Mutating a minibinder against a bacterial toxin

The target is a bacterial toxin with this sequence: MTSGQKGKRARTRPMRELRVSGPADRDIVSIAEYTTREFGERQARKCRDDFQACFRSLLDNPHLGRSAEELAPGLRRIRQQAHVVFYLPSDDAVLIVRVLHASMDFERRF

The starting binder has 89 residues: DELLKYFILLLKIGDILKKKPNPSKKDKEKYKIYRKADILLFLGGDIPLDKNVFDDGDNYEEDKENTKKIYEKLPEILKEAKKDLKKNQ

The predicted pose of the binder on its target:
């Protein structure tokens, strides 16, 4: 029996924390800059909200994505709209390694 | 969304500094600060952030301290960014 009328979060477990690599920082800023320039502030807000939701999901369950071991040891990937988020999970953190457009040749980027 | 306004502000000045044809050493330092503040604002809200949200891979302890400093000095960074935007428009 779920007792789901109240909706309970697992608040007693320490939450994982988000880390962002330098390259991923540049990737995210570039995406936001492009989105703002080409599509305006409304789309930039949506872009931010979508990435926030994606990262939150990874903090809750770091294995939501799939393996990207072919690119680098321990690497995982998850699709986020037109981009792919590459990340490294650990017990206490999720490191966002790169955020690349889905059309890119990932092997040349790792 | 007040954080979105600040995010857009930092984007604008960051783009100007990034595209500057002959950036000074000070311009490059400001760009790094504005980018780090920008991503911190981008990730803000309910996302739990590591004290070292900007893991550059080169110096973990320095990155941890820099993230904390940026978060603590965010109002000052935003004030300087507003000034820089006016000066460069």
């Amino acid at each position: 029996m779920t007792s789901g009328q109240k909706g309970k979060r697992a608040r007693t477990r320490p939450m994982r924390e988000l880390r962002v690599s330098g390259p991923a920082d540049r990737d995210i800023v570039s995406i936001a800059e492009y989105t703002t320039r080409e599509f305006g502030e409304r789309q930039a807000r949506k872009c931010r909200d979508d990435f926030q939701a994606c990262f939150r999901s990874l903090l809750d369950n770091p294995h939501l994505g799939r393996s990207a071991e072919e690119l680098a040891p321990g690497l995982r990937r998850i699709r986020q709209q037109a981009h792919v988020v590459f990340y490294l999970p650990s017990d206490d953190a999720v490191l966002i390694v790169r955020v690349l457009h889905a059309s890119m040749d990932f092997e040349r980027r790792f | 969304d007040e954080l979105l306004k600040y995010f857009i502000l930092l984007l604008k000045i960051g783009d100007i500094l990034k595209k500057k044809p002959n950036p000074s050493k000070k311009d490059k330092e400001k760009y790094k600060i504005y980018r780090k503040a920008d991503i911190l604002l981008f990730l803000g809200g309910d996302i739990p952030l590591d004290k070292n949200v900007f893991d550059d891979g080169d110096n973990y302890e320095e990155d941890k301290e820099n993230t904390k400093k940026i978060y603590e000095k965010l109002p000052e960074i935003l004030k300087e960014a507003k000034k820089d935007l006016k000066k460069n428009q």

The site combines a target strand (E17 to V20) with helical surfaces running from G22 to L59. Its hydrophobic residues, including target L18, I28, V29, A32, F51 and F55, lie among charged ones such as target D25, E33, R48 and R56. The binder meets them with two helices, a loop and a short strand.

All structures and outcomes here are model predictions, not experimental results. Each variant is built on the best design so far, called the template, and compared with it. Mutations are always in the binder, as are residues not marked as the target's.

1. The first variant changes V to M at position 53 and F to R at position 54, both in the strand. V53 pairs its backbone with target V20, which F54 only grazes. Predicted affinity is lower, and the template stays. No reliable pose emerges, though the new side chains may disturb strand pairing.

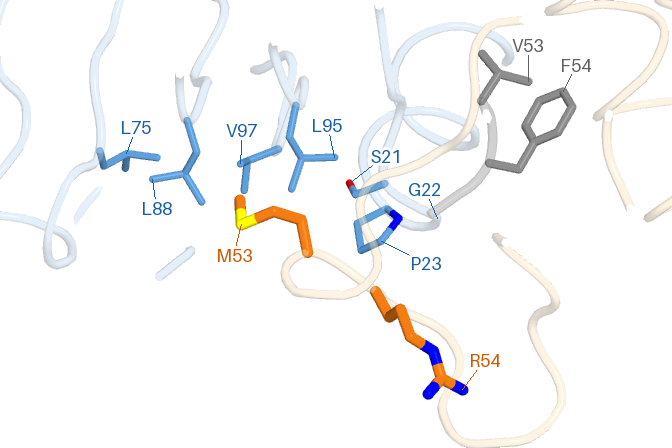
Mutations to M53 and R54 overlaid on the template pose near target S21, G22 and L95, with old side chains gray, new ones orange and target residues blue. Dashes in these pictures mark polar contacts in a single prediction; a bond that most other predictions lack is treated as absent in the text.

2. In the loop, the mutation is D to K at position 46, where the aspartate lightly touches target R56. The modelled interface improves greatly, and this becomes the template. K46 rests against target Q52. Charge may matter here, although these contacts do not explain why losing an acid near an arginine helps so much.

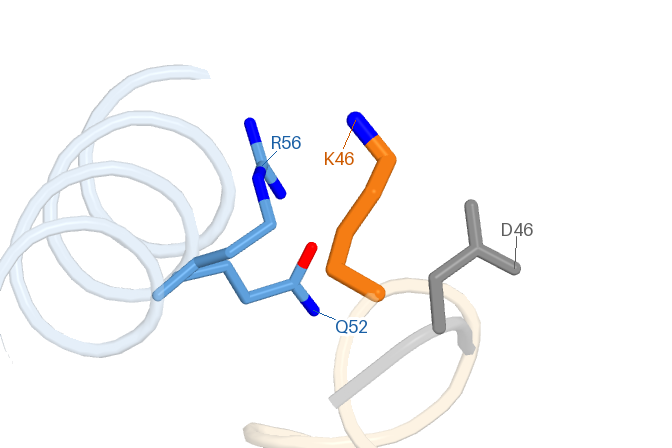
D to K at position 46, with target Q52 and R56.

3. The second helix receives R to D at position 35 and I to E at position 39. R35 forms a salt bridge with target D25, while I39 lies against target D25, I28 and V29. The variant ranks far lower and is dropped. It has no dependable pose, plausibly because both acids repel target D25 and one replaces a hydrophobic contact.

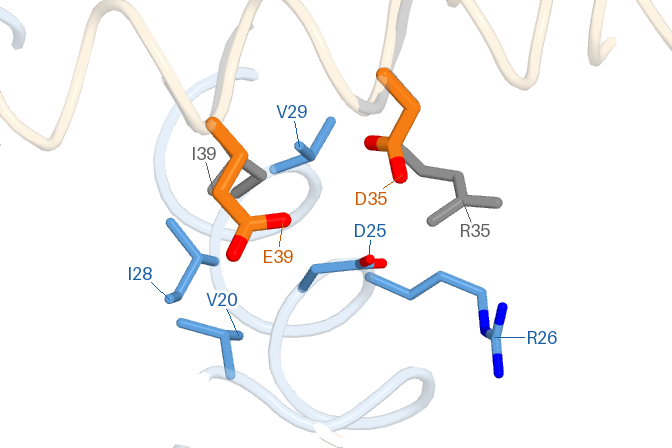
Mutations to D35 and E39 overlaid on the template pose, with target D25, R26, I28 and V29.

4. Next come L to F at position 43 and G to S at position 44, where the second helix ends. L43 contacts target L18 and F55, and G44 has a backbone hydrogen bond with target Q52. Predicted affinity is much lower, so neither is kept. The binder cannot be placed reliably; either larger residue might crowd this turn.

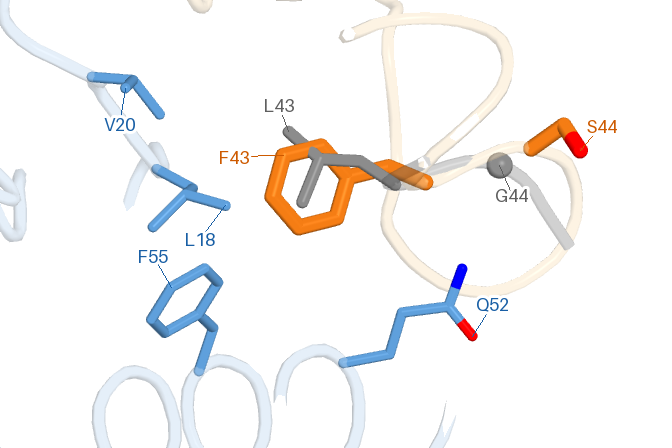
Mutations to F43 and S44, with target L18, Q52 and F55.

5. This variant combines L to F at position 4, G to I at position 14 and Y to P at position 60. In the first helix, L4 contacts target R45 and G14 has no steady partner; in the third, Y60 grazes target R19. It ranks higher and becomes the template. F4 spreads across target E41, A44, R45 and R48, I14 brushes target V29, and P60 makes no lasting contact. Binder D1 gains a salt bridge with target R45. Broader packing may help, but the credit cannot be divided.

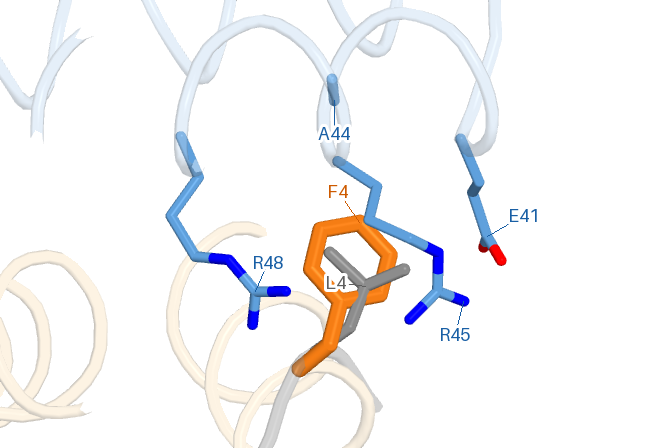
L to F at position 4, with target E41, A44, R45 and R48.

6. The first helix takes F to L at position 7 and D to K at position 15. F7 touches target A32, and D15 sits near the similarly charged target E33. Predicted affinity is higher, and both carry forward. K15 forms a salt bridge with target E33, despite nearby target R37. L7 grazes target R48, while binder F42 now reaches target A32. Turning repulsion into attraction is a likely contributor.

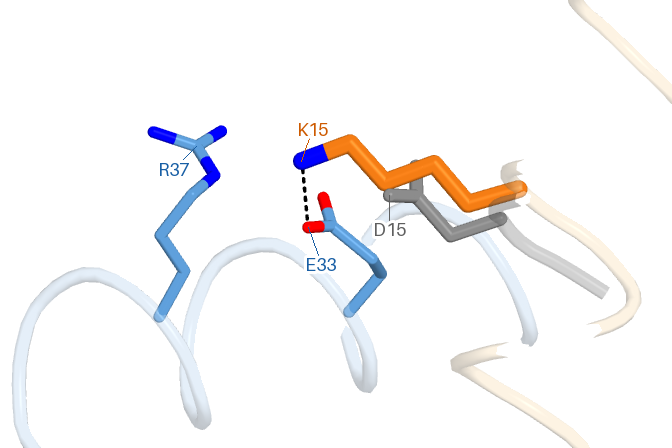
D to K at position 15, with target E33 and R37.

7. The mutations are R to A at position 35 and L to A at position 49. R35 lies across target D25, R26 and V29, while loop residue L49 skims target L18. The modelled interface deteriorates sharply, and the template stands. No trustworthy pose remains, perhaps because alanine covers too little of the surface that R35 occupies.

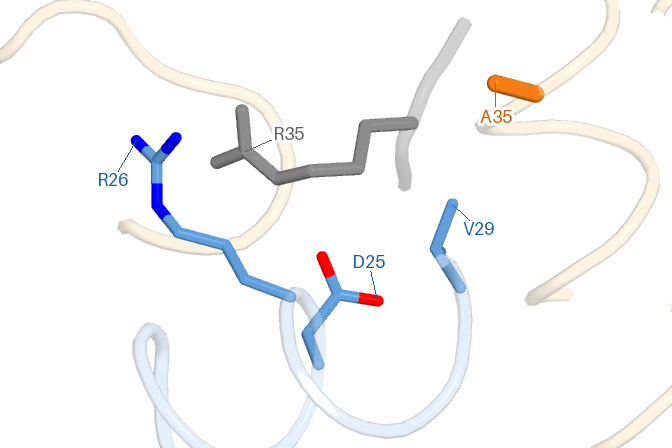
R to A at position 35, with target D25, R26 and V29.

8. Here I to L at position 39 accompanies D to P at position 50. I39 contacts target D25, I28 and V29, and loop residue D50 is near the acidic target E17. The pair ranks far lower and is discarded. L39 exchanges target V29 for target V20, and P50 brushes target L18. Altered side-chain branching or a stiffened loop could be responsible.

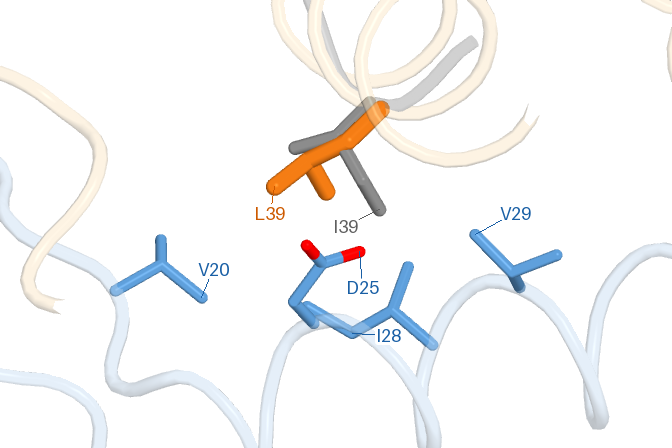
I to L at position 39, with target V20, D25, I28 and V29.

9. The second helix receives L to M at position 41 and L to Y at position 43. L41 has a backbone hydrogen bond with target R48, and L43 sits against target L18 and F55. Predicted affinity is far lower, leaving the template unchanged. The pose is uncertain. Tyrosine may suit this hydrophobic patch poorly, but its effect is not separated from methionine's.

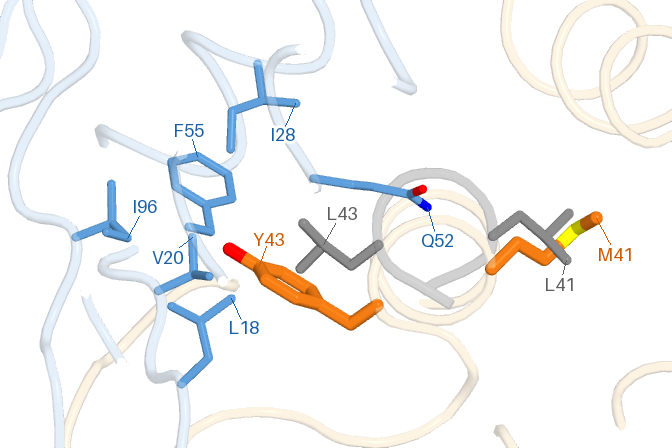
Mutations to M41 and Y43 overlaid on the template pose, with target L18, V20, Q52 and F55.

10. This variant makes K to S at position 36, N to H at position 52 and F to W at position 54. K36 forms a salt bridge with target D25, N52 hydrogen-bonds to target E17, and F54 grazes target V20 and D25. It ranks much lower and is set aside. S36 loses contact, H52 meets target L18, and W54 skims target V20. The lost polar contacts may outweigh new backbone bonds to target L18.

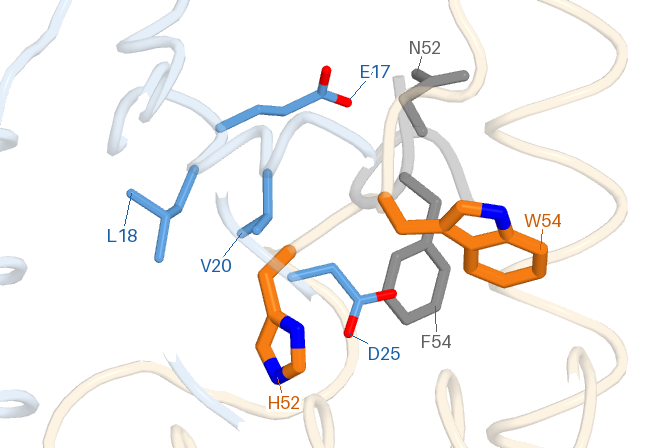
Mutations to H52 and W54, with target E17, L18, V20 and D25.

11. Two loop residues change: P to E at position 48 and D to W at position 55. P48 has no steady partner, while D55 pairs its backbone with target V20 and touches target L95. The modelled interface deteriorates greatly, so the template stays. No convincing pose is found; a bulky ring may be hard to fit at the strand's end.

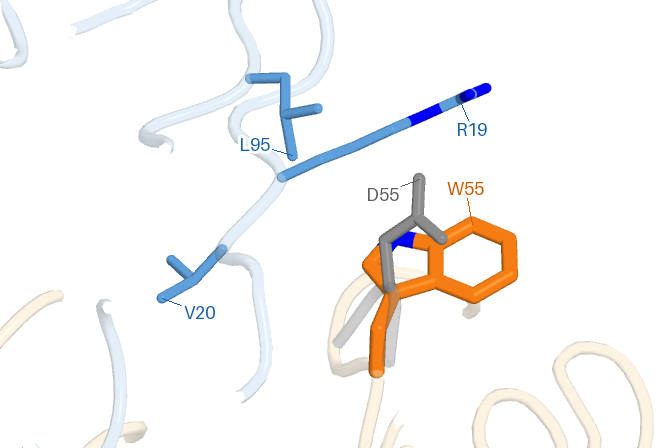
D to W at position 55, with target R19, V20 and L95.

12. Next are R to H at position 35 and F to I at position 42. R35 contacts target D25, R26 and V29, and F42 nestles among target I28, A32, R48 and F51. Predicted affinity is much lower, and neither is retained. With no reliable pose, one can only infer that shrinking both residues weakens the second helix's fit.

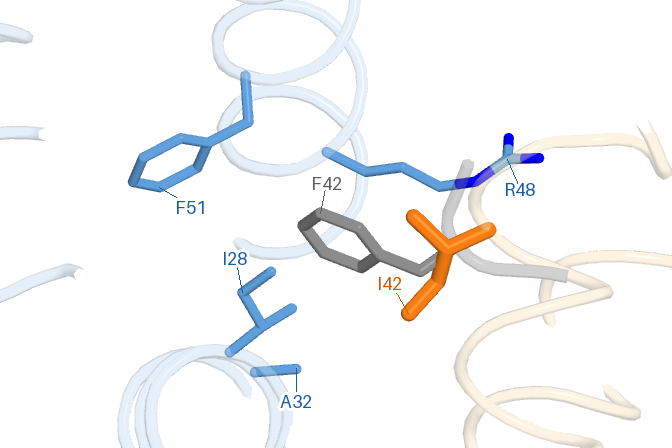
F to I at position 42 overlaid on the template pose, with target I28, A32, R48 and F51.

13. This variant pairs L to V at position 3 with D to F at position 38. L3 has no steady target contact, and D38, in the second helix, just reaches target V29. The modelled interface improves, giving a new template. V3 remains unengaged, whereas F38 covers target V29 and A32. Matching a hydrophobic patch with a ring probably helps, even though some contacts with target R48 disappear.

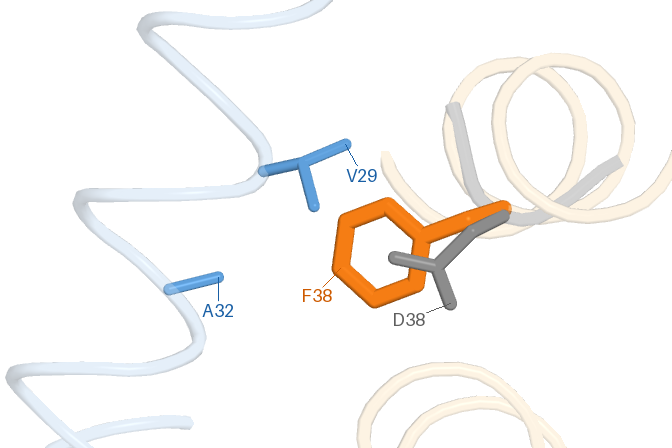
D to F at position 38, with target V29 and A32.

14. The single mutation is K to Q at position 46, where lysine has a backbone hydrogen bond with target R56. Predicted affinity is about the same, and the template keeps K46. Q46 preserves that bond and hydrogen-bonds to target Q52. The earlier gain here therefore seems to reflect removing aspartate more than adding positive charge.

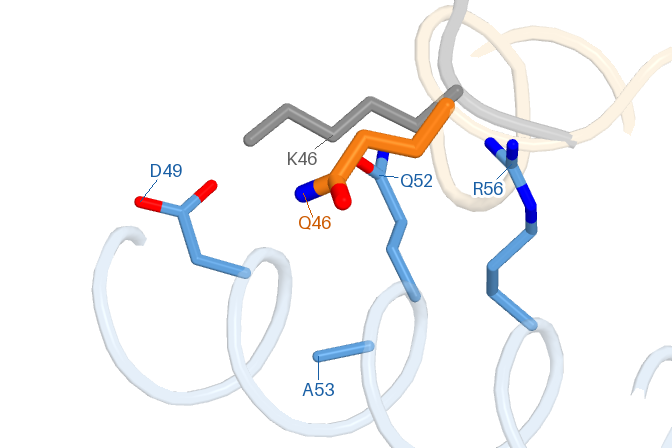
K to Q at position 46, with target Q52, A53 and R56.

15. The mutations are L to F at position 7 and F to L at position 42. L7 grazes target R48, while F42 contacts target I28, A32, C47, R48 and F51. The variant ranks lower and is dropped. Both new side chains lean on target R48, but L42 loses the ring's other packing partners. That may contribute, although the ring at position 7 could also be the cause.

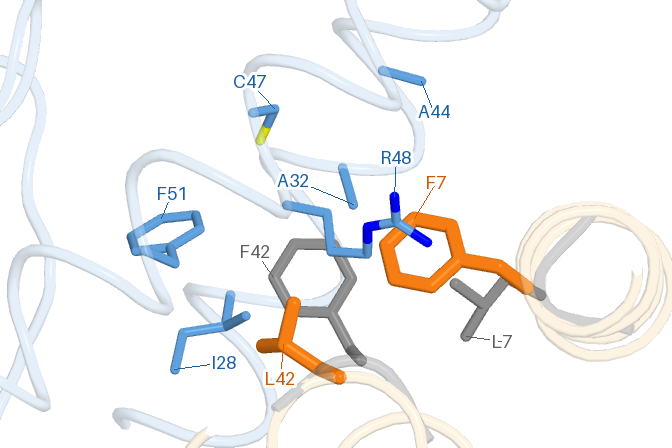
Mutations to F7 and L42, with target I28, A32, R48 and F51.

16. Where the loop meets the strand, D to T at position 50 joins N to I at position 52. D50 lies near the acidic target E17, and N52 skims target R19. Predicted affinity is higher, and both enter the template. T50 has no steady partner, I52 brushes target L18, and binder L41 and F42 regain backbone bonds with target R48. Relief of charge repulsion is a plausible reason.

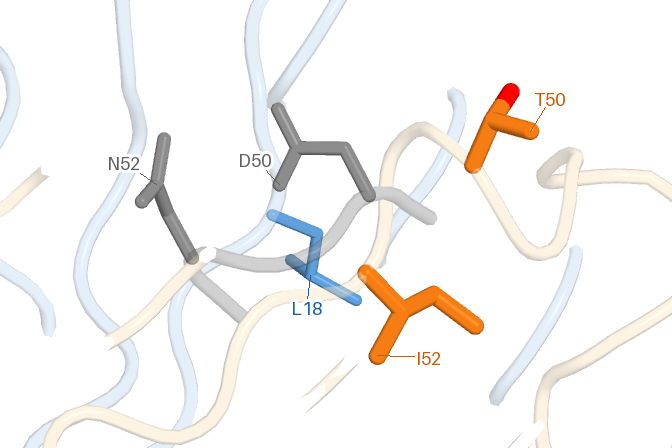
Mutations to T50 and I52 near target L18, with the old binder overlaid on the new pose.

17. This variant carries F to D at position 4, Y to E at position 31 and R to Y at position 35. F4 contacts target E41, A44 and R45, Y31 grazes target R26, and R35 forms a salt bridge with target D25. The ranking is essentially unchanged, and the template stays. D4 forms a salt bridge with target R45, E31 has no steady contact, and Y35 covers target D25, R26 and V29 as arginine does. Coverage may matter more than charge at position 35.

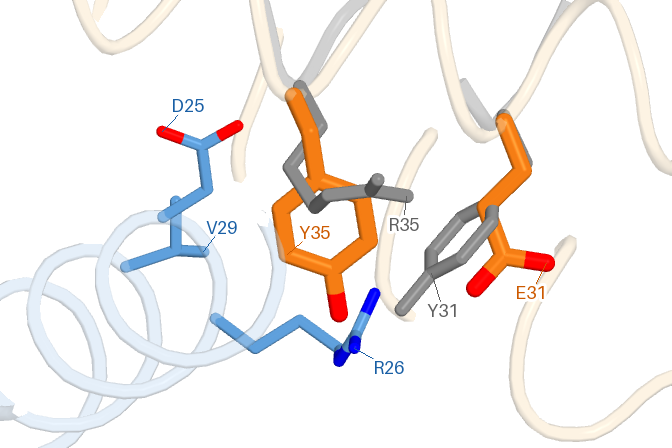
Mutations to E31 and Y35, with target D25, R26 and V29.

18. Two rings are replaced: F to I at position 4 and F to S at position 42. F4 lies on target E41, A44 and R45, and F42 on target I28, A32, C47, R48 and F51. Predicted affinity hardly changes, so the template is retained. I4 still touches target E41 and R45, while S42 keeps contact with target R48 and a backbone bond with target Q52. The contacts do not explain why losing so much packing is tolerated.

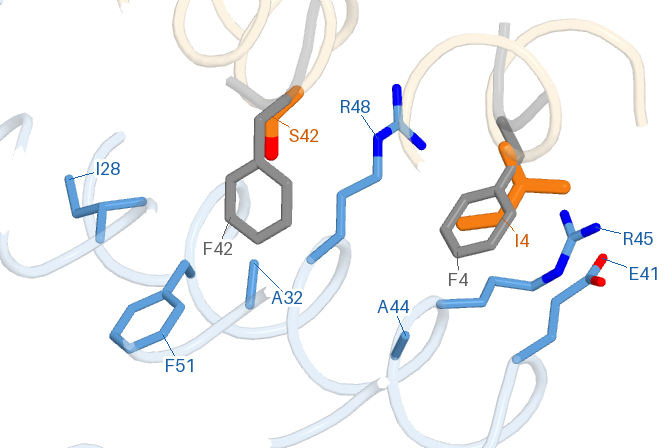
Mutations to I4 and S42, with target I28, E41, R45, R48 and F51.

19. This variant combines V to Y at position 3, L to Y at position 43 and K to D at position 46. V3 grazes target R48, L43 touches target F55, and K46 engages target Q52, A53 and R56. The modelled interface deteriorates, and none is kept. Y3 remains peripheral, Y43 fits against target L18, V20 and F55, and D46 holds only a backbone bond with target R56. Restoring aspartate is a likely cost, given variant 2.

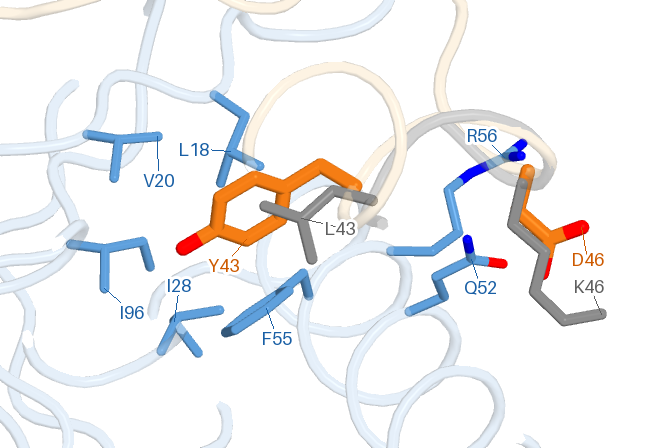
Mutations to Y43 and D46, with target L18, Q52, F55 and R56.

The best design is variant 16, which also carries the mutations of variants 2, 5, 6 and 13. Its predicted affinity is far higher than the starting binder's, and its interface is modelled with confidence.

Its sequence is: DEVFKYLILLLKIIKILKKKPNPSKKDKEKYKIYRKAFILLFLGGKIPLTKIVFDDGDNPEEDKENTKKIYEKLPEILKEAKKDLKKNQ

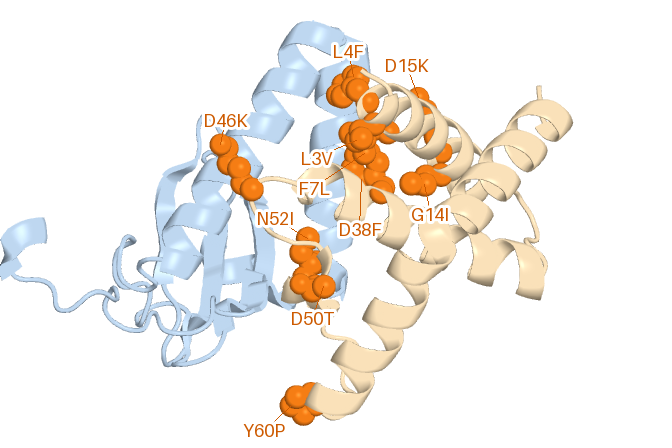
The final complex, with the target pale blue, the binder pale orange and side chains that differ from the start as orange spheres.

Against this target, the predictions favor a hydrophobic face on the second helix: F38 over target V29 and A32, I39 against target I28, and L43 against target F55. Position 35 appears to need a large side chain, such as arginine or tyrosine, spanning target D25, R26 and V29. F4 and F42 make broad contacts, but neither ring is indispensable. Along the strand, the best model pairs the backbones of K51, V53 and D55 with target L18 and V20.

Around that core, the predictions favor lysine at position 15 facing target E33, a neutral residue at position 50 near target E17, and lysine or glutamine at position 46. Aspartate at position 46 is the clearest thing to avoid, because its replacement is tested alone. Variants with smaller residues at position 35, replacements for I39, aromatic rings at position 43, or changes at positions 53 to 55 also rank lower, though each of those cautions rests on combined mutations.